The target is SpaK, a chaperone of the SPI-1 type III secretion system from Erwiniaceae. The site spans helices and neighbouring loops, and the binder is an antibody Fv. All structures and binding outcomes here are computational predictions, not measurements.

Target sequence: MDIDIATLVRESLRAGGCDASLLNNFDGHSTILLDFDGLSGILISVVDKQVVLWSQLCEYNSHVLSQVADRVLELLMEPVKYSVTGQLQIAREENVTVLKCVLEQDCLNEAMFGDALETFYLSLHKYCEVLR

Starting design: VH: QVQLQQPGAELVKPGASVKLSCKASGYNFTDYKIHWVKQRPGHGLEWIGEIYPFSGRTNYNEKIQKKATLTADKSSSTAFMQLSSLTSEDSAVYYCARATFINTLAVWGAGTTVTVSS VL: DILLTQSPAILSVSPGERVSFSCRASQSVSNKLHWYQQRTNGSPRLLIKYASTLVSGIPSRFSGSGSGTDFTLSINSVESEDIANYYCQQSYSKPWTFGSGTKLEIK

Numbering runs sequentially along each chain. Antibody residues are marked heavy-chain or light-chain, and all others belong to SpaK.

## Variant 1

Phenylalanine in place of heavy-chain Tyr52 accompanies glutamate in place of heavy-chain Ile102. The tyrosine lies against target His125 and Glu129, and the isoleucine against Cys18.

The swaps are predicted to render the binder far less potent at binding than the starting design, which remains the running best. No reliable pose emerges. A charge beside Cys18 may be costly, but the lost hydroxyl could also matter.

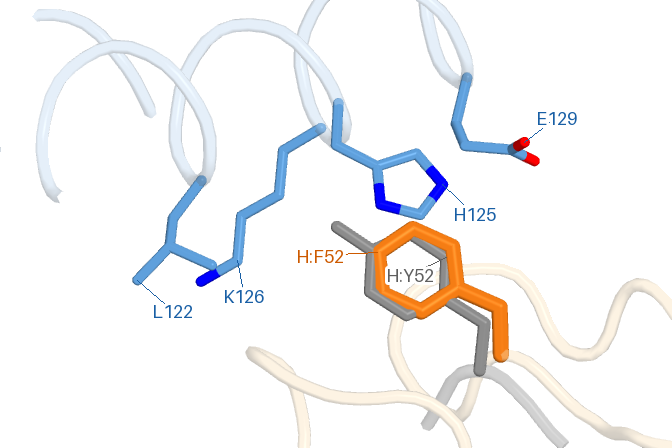
Phenylalanine in place of heavy-chain Tyr52 near target His125 and Glu129, with the old side chain gray, the new one orange and target residues blue. Only one of the repeated predictions is pictured each time, with dashes for its possible hydrogen bonds; some don't hold up in repeat predictions, and the text doesn't count them.

## Variant 2

This variant has asparagine in place of both heavy-chain Asp31 and Tyr52, and tyrosine in place of heavy-chain Arg57. The aspartate touches target Leu122 and pairs with Lys126, the old tyrosine contacts His125 and Glu129, and the arginine pairs with Glu129 near Arg132.

The swaps are expected to weaken binding greatly. The model cannot place the antibody with confidence, plausibly because salt bridges and aromatic packing are removed together.

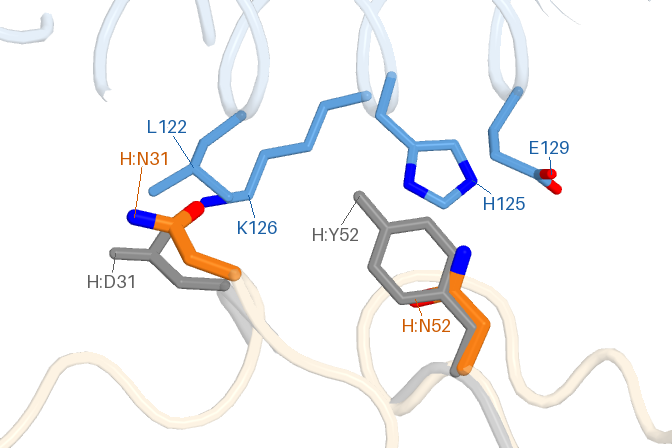
Asparagine in place of heavy-chain Asp31 and Tyr52, overlaid on the earlier pose near target Leu122, His125, Lys126 and Glu129.

## Variant 3

Threonine stands in place of heavy-chain Lys33, methionine in place of heavy-chain Phe54, and arginine in place of heavy-chain Ser55. The lysine grazes target His125, the phenylalanine rests on Leu75, Lys126, Glu129 and Val130, and the serine hydrogen-bonds to Glu129.

This binder is predicted to underperform the running best by a wide margin. Its pose is uncertain, so any explanation is tentative: methionine may fit less well than the ring, or arginine may crowd the serine's spot.

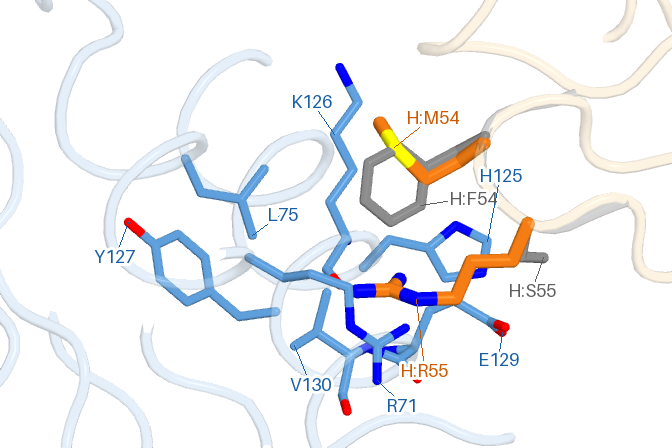
Methionine and arginine in place of heavy-chain Phe54 and Ser55, overlaid on the earlier pose near target Leu75, Lys126, Glu129 and Val130.

## Variant 4

Tryptophan in place of heavy-chain Phe101 joins arginine in place of light-chain Asn31. The phenylalanine, in CDR-H3, contacts target Phe36, Glu118 and Tyr121, while the asparagine meets Asp19.

The swaps render the binder more potent in predicted binding, and this becomes the running best. Tryptophan keeps the old contacts and reaches Cys18 and Leu117, whereas arginine only brushes Asp19. Fuller coverage of a largely hydrophobic patch is the likelier explanation, though neither swap is tested alone.

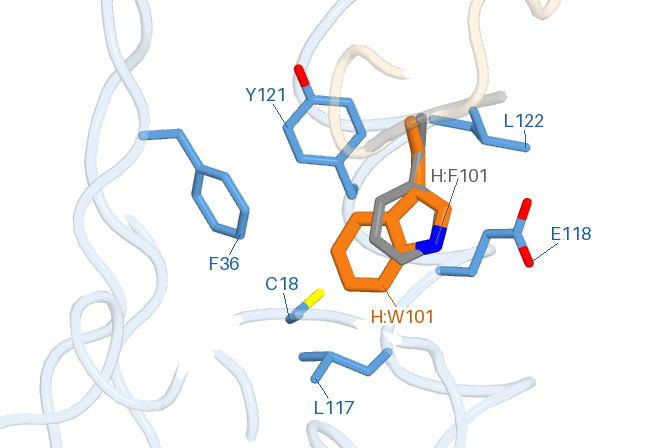
Tryptophan in place of heavy-chain Phe101, among target Cys18, Phe36, Leu117, Glu118 and Tyr121.

## Variant 5

Tryptophan in place of heavy-chain Phe54 comes with aspartate in place of light-chain Arg31. The phenylalanine sits on target Leu75, Lys126, Glu129 and Val130, and the arginine at the edge of Asp19.

The pair is expected to weaken binding sharply and is dropped. Tryptophan gains no partners, heavy-chain Thr30 loses its hydrogen bond to Lys126, and the new aspartate lies near Asp19. Both excess bulk and charge repulsion may contribute.

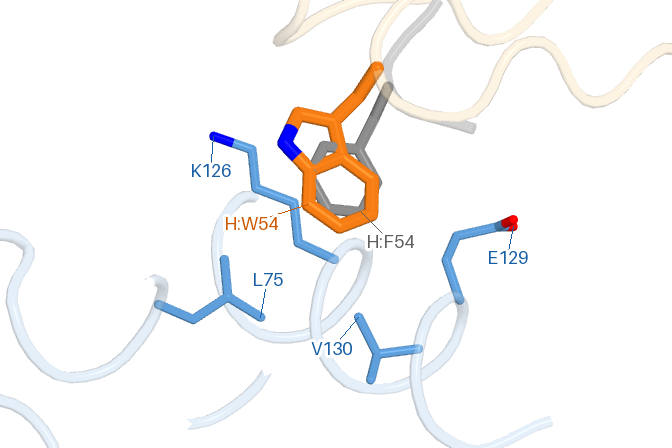
Tryptophan in place of heavy-chain Phe54, beside target Leu75, Lys126, Glu129 and Val130.

## Variant 6

The swaps are aspartate in place of heavy-chain Asn28, threonine in place of heavy-chain Ile102, and asparagine back in place of light-chain Arg31. The outgoing residues respectively skim target Lys126, pack against Cys18 and graze Asp19.

This binder is predicted to outbind the running best and replaces it. The aspartate forms a salt bridge with Lys126, threonine retains Cys18, and asparagine settles against Asp19. Light-chain Tyr50 also gains Gly17 and Cys18. Charge pairing and a closer fit to this loop may share the credit.

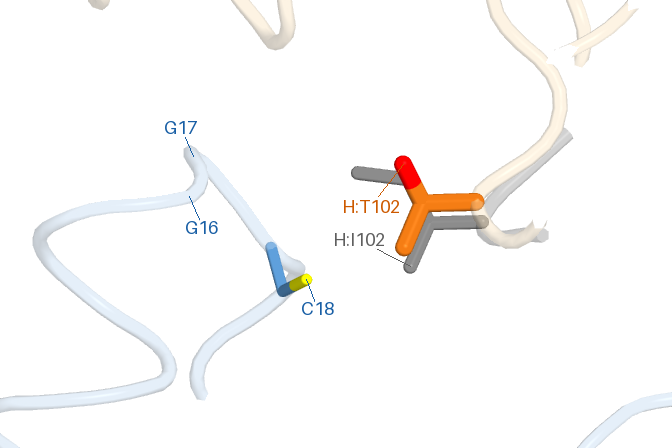
Threonine in place of heavy-chain Ile102, next to target Gly16, Gly17 and Cys18.

## Variant 7

Tyrosine in place of heavy-chain Lys33 is combined with valine in place of heavy-chain Thr104 and serine in place of light-chain Tyr92. The lysine hardly reaches target His125, and the other two make no lasting target contact.

The swaps render the binder more potent in predicted binding, and all carry forward. The new tyrosine packs on His125, and light-chain Asn31 gains contact with Ala20. An aromatic ring plausibly suits the histidine, although valine and serine, still out of contact, could help indirectly.

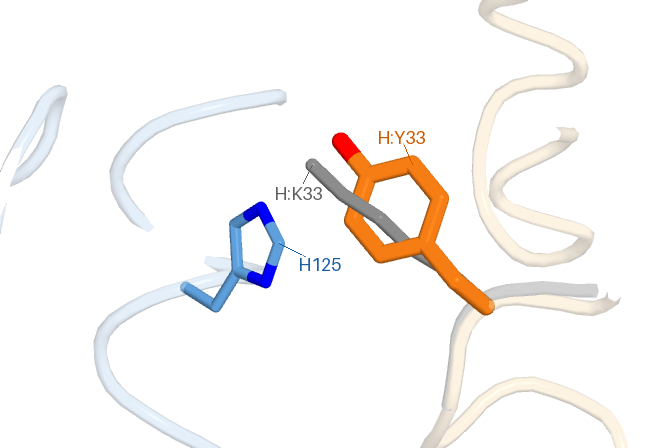
Tyrosine in place of heavy-chain Lys33, beside target His125.

## Variant 8

Lysine in place of heavy-chain Tyr32 accompanies methionine in place of light-chain Tyr50. The former tyrosine hydrogen-bonds to target Glu118 and touches Leu122, while the latter covers Gly17, Cys18 and Asp19.

The swaps are expected to weaken binding substantially and are discarded. Lysine keeps Leu122 and forms a salt bridge with Glu118, but methionine retains only Gly17. Light-chain Asn31 loses its hydrogen bonds to the backbone of Cys18 and Ala20. The looser grip on this loop may outweigh the new charge pair.

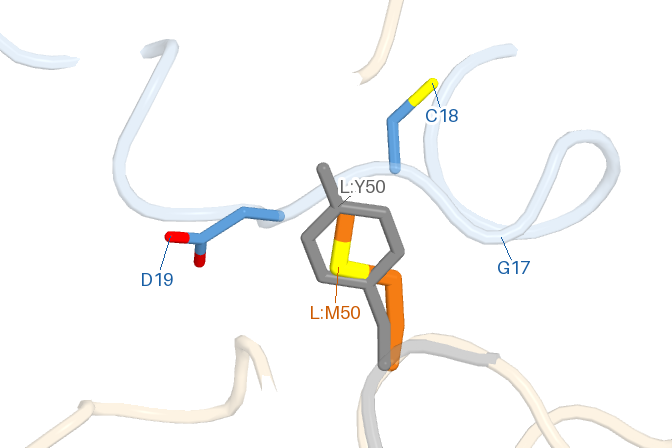
Methionine in place of light-chain Tyr50, near target Gly17, Cys18 and Asp19.

## Variant 9

CDR-H3 returns to its starting sequence, with phenylalanine in place of heavy-chain Trp101, isoleucine in place of heavy-chain Thr102, and threonine in place of heavy-chain Val104. The tryptophan contacts target Phe36, Leu117, Glu118 and Tyr121, the old threonine skims Gly17, and the valine has no steady partner.

This binder is predicted to fall far short of the running best. Phenylalanine and isoleucine both touch Cys18, but Leu117 is lost, and light-chain Asn31 trades its backbone bonds for one to Asp19. The three residues being replaced appear to matter as a group, perhaps partly by positioning the light chain.

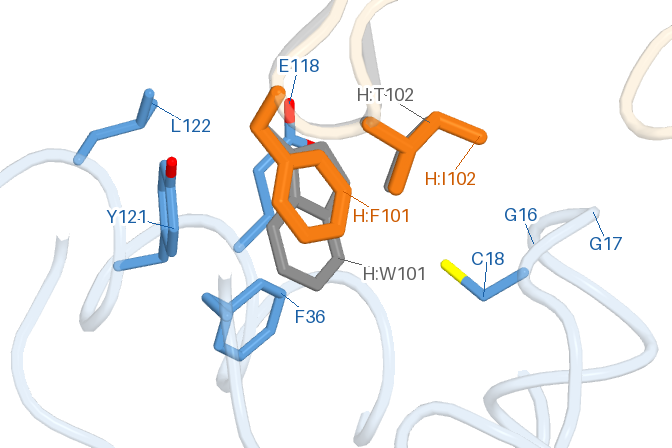
Phenylalanine and isoleucine in place of heavy-chain Trp101 and Thr102, near target Cys18, Phe36, Glu118 and Tyr121.

## Variant 10

Leucine in place of heavy-chain Asp31 joins lysine in place of heavy-chain Tyr32. Both old residues touch target Leu122; the aspartate also pairs with Lys126, and the tyrosine hydrogen-bonds to Glu118.

The swaps are predicted to render the binder much less potent at binding, and no dependable pose is found. Removing an acid and adding a base near Lys126 probably spoils the charge match.

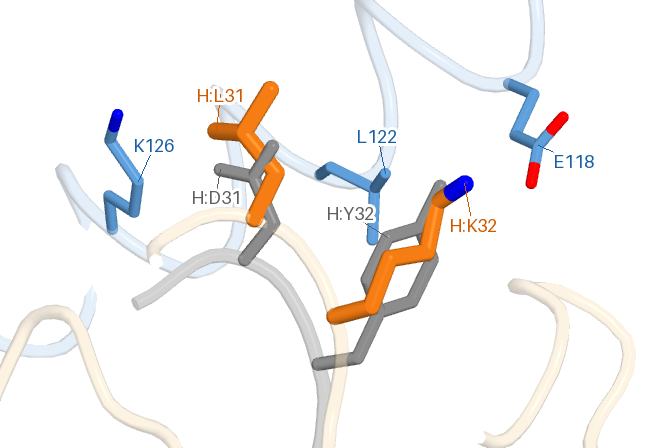
Leucine and lysine in place of heavy-chain Asp31 and Tyr32, near target Glu118, Leu122 and Lys126.

## Variant 11

Phenylalanine in place of heavy-chain Tyr52 recurs, now with aspartate in place of light-chain Tyr50. These tyrosines contact target His125 and Glu129, and Gly17 through Asp19, respectively.

The pair is expected to weaken binding markedly. Phenylalanine preserves the packing, but aspartate only grazes Gly17 and Cys18, and light-chain Asn31 loses its backbone bonds. Poorer loop coverage is a likely cause, though a role for the heavy-chain hydroxyl cannot be excluded.

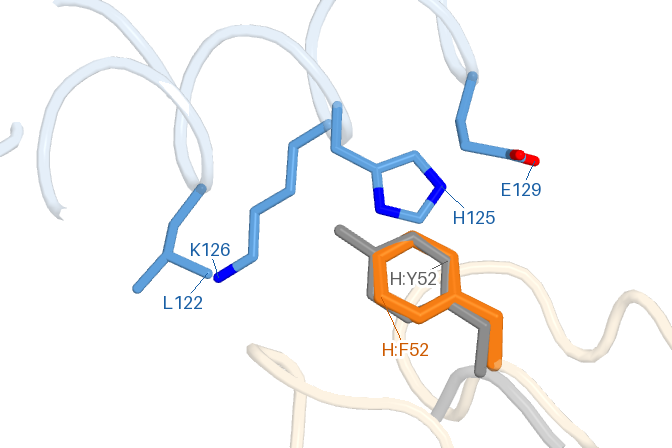
Phenylalanine in place of heavy-chain Tyr52, beside target His125 and Glu129.

## Variant 12

The same tyrosines, on target His125 and Glu129 and on the Gly17 loop, change again: threonine in place of heavy-chain Tyr52 and lysine in place of light-chain Tyr50.

This binder is predicted to underperform the running best severely. No pose is trustworthy, possibly because both parts of the site lose a broad ring at once.

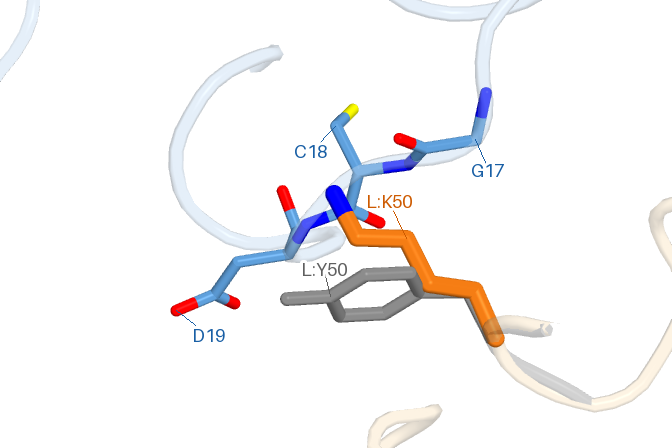
Lysine in place of light-chain Tyr50, overlaid on the earlier pose near target Gly17, Cys18 and Asp19.

## Variant 13

This variant has glutamine in place of heavy-chain Tyr33, tyrosine in place of light-chain Ser30, and methionine in place of light-chain Tyr50. The old residues respectively rest on target His125, brush Ala20 and cover Gly17 through Asp19.

The swaps render the binder less potent in predicted binding. Glutamine scarcely meets His125, the new tyrosine finds no steady partner, and methionine holds only Gly17. Light-chain Asn31 again loses its backbone bonds. A new hydrogen bond from heavy-chain Tyr52 to the Lys126 backbone apparently cannot compensate.

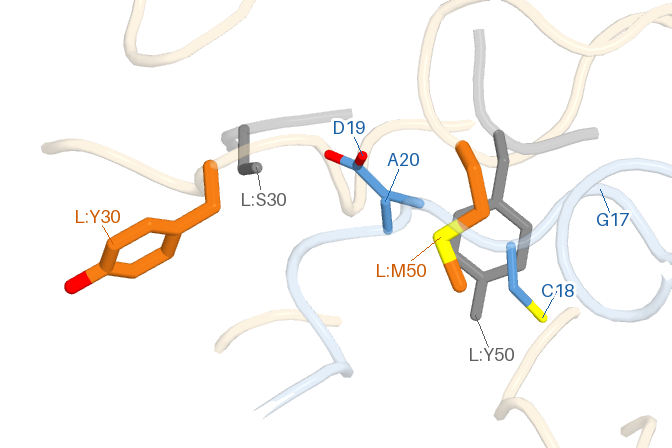
Tyrosine and methionine in place of light-chain Ser30 and Tyr50, near target Gly17 through Ala20.

## Variant 14

Aspartate stands in place of heavy-chain Tyr33, serine in place of heavy-chain Arg57, and proline in place of heavy-chain Trp101. The tyrosine contacts target His125, the arginine Glu129 and Arg132, and the tryptophan Phe36, Leu117, Glu118 and Tyr121.

The swaps are expected to weaken binding greatly. Aspartate and serine make only glancing contacts, proline misses Phe36 and Leu117, and light-chain Asn31 loses its backbone bonds. Reduced packing and the lost Glu129 salt bridge probably outweigh any relief of repulsion from Arg132.

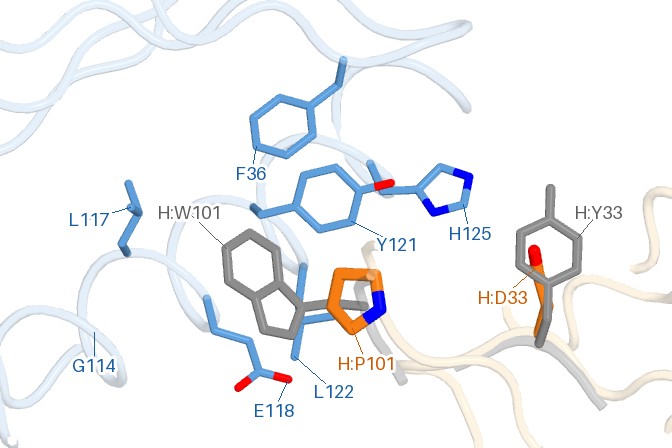
Aspartate and proline in place of heavy-chain Tyr33 and Trp101, near target Phe36, Leu117, Tyr121 and His125.

## Variant 15

Serine in place of heavy-chain Tyr33 accompanies glycine in place of heavy-chain Ser55 and arginine in place of light-chain Lys49. The tyrosine lies on target His125, the old serine hydrogen-bonds to Glu129, and the framework lysine bonds to the Gly16 backbone.

This binder is predicted to underperform the running best. Arginine keeps the Gly16 bond and adds Gly17, but the His125 packing and Glu129 hydrogen bond disappear at the swapped positions, as do the backbone bonds of light-chain Asn31. These losses seem to dominate.

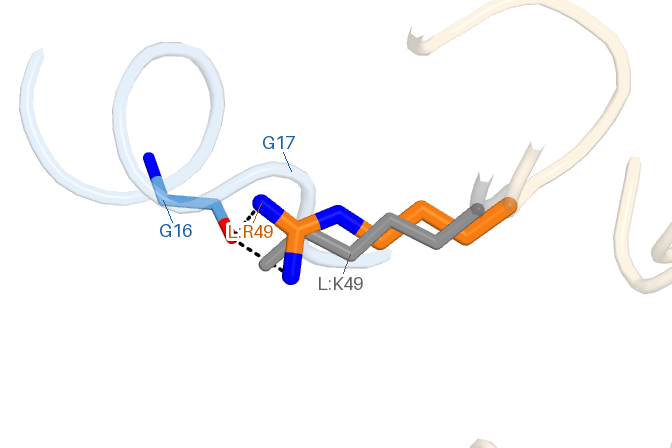
Arginine in place of light-chain Lys49, beside target Gly16 and Gly17.

## The resulting design

Variant 7 is the best overall, with a confidently modelled interface and far stronger predicted binding than the start. It carries heavy-chain Asp28, Tyr33, Trp101, Thr102 and Val104, and light-chain Ser92.

Final design: VH: QVQLQQPGAELVKPGASVKLSCKASGYDFTDYYIHWVKQRPGHGLEWIGEIYPFSGRTNYNEKIQKKATLTADKSSSTAFMQLSSLTSEDSAVYYCARATWTNVLAVWGAGTTVTVSS VL: DILLTQSPAILSVSPGERVSFSCRASQSVSNKLHWYQQRTNGSPRLLIKYASTLVSGIPSRFSGSGSGTDFTLSINSVESEDIANYYCQQSSSKPWTFGSGTKLEIK

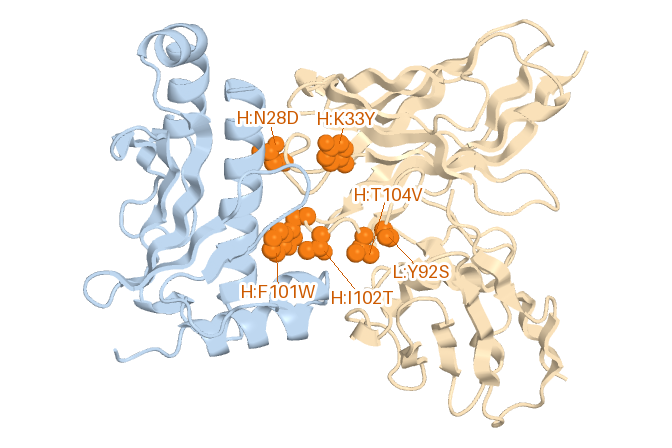
The final complex, with the target pale blue, the binder pale orange and side chains that differ from the start as orange spheres.

Because swaps always come in groups, preferences at single positions remain inferences. Along the target's helical face, the predictions favor aromatic packing: heavy-chain Trp101 on Phe36, Leu117 and Tyr121, heavy-chain Tyr33 and Tyr52 on His125, and heavy-chain Phe54 on Leu75 and Val130. They also favor matched polar partners, with heavy-chain Asp28, Thr30 and Asp31 at Lys126, heavy-chain Tyr32 at Glu118, and heavy-chain Ser55 and Arg57 at Glu129.

At the target's Gly16 to Ala20 segment, they favor the ring of light-chain Tyr50, backbone hydrogen bonds from light-chain Asn31 and Lys49, and a small neutral residue at heavy-chain 102. Light-chain Lys32, never varied, pairs with Asp19 and Asp37. The predictions argue against trading interface rings for smaller or flexible side chains, enlarging heavy-chain Phe54, removing salt bridges to Lys126 or Glu129, and placing acids beside Cys18 or Asp19.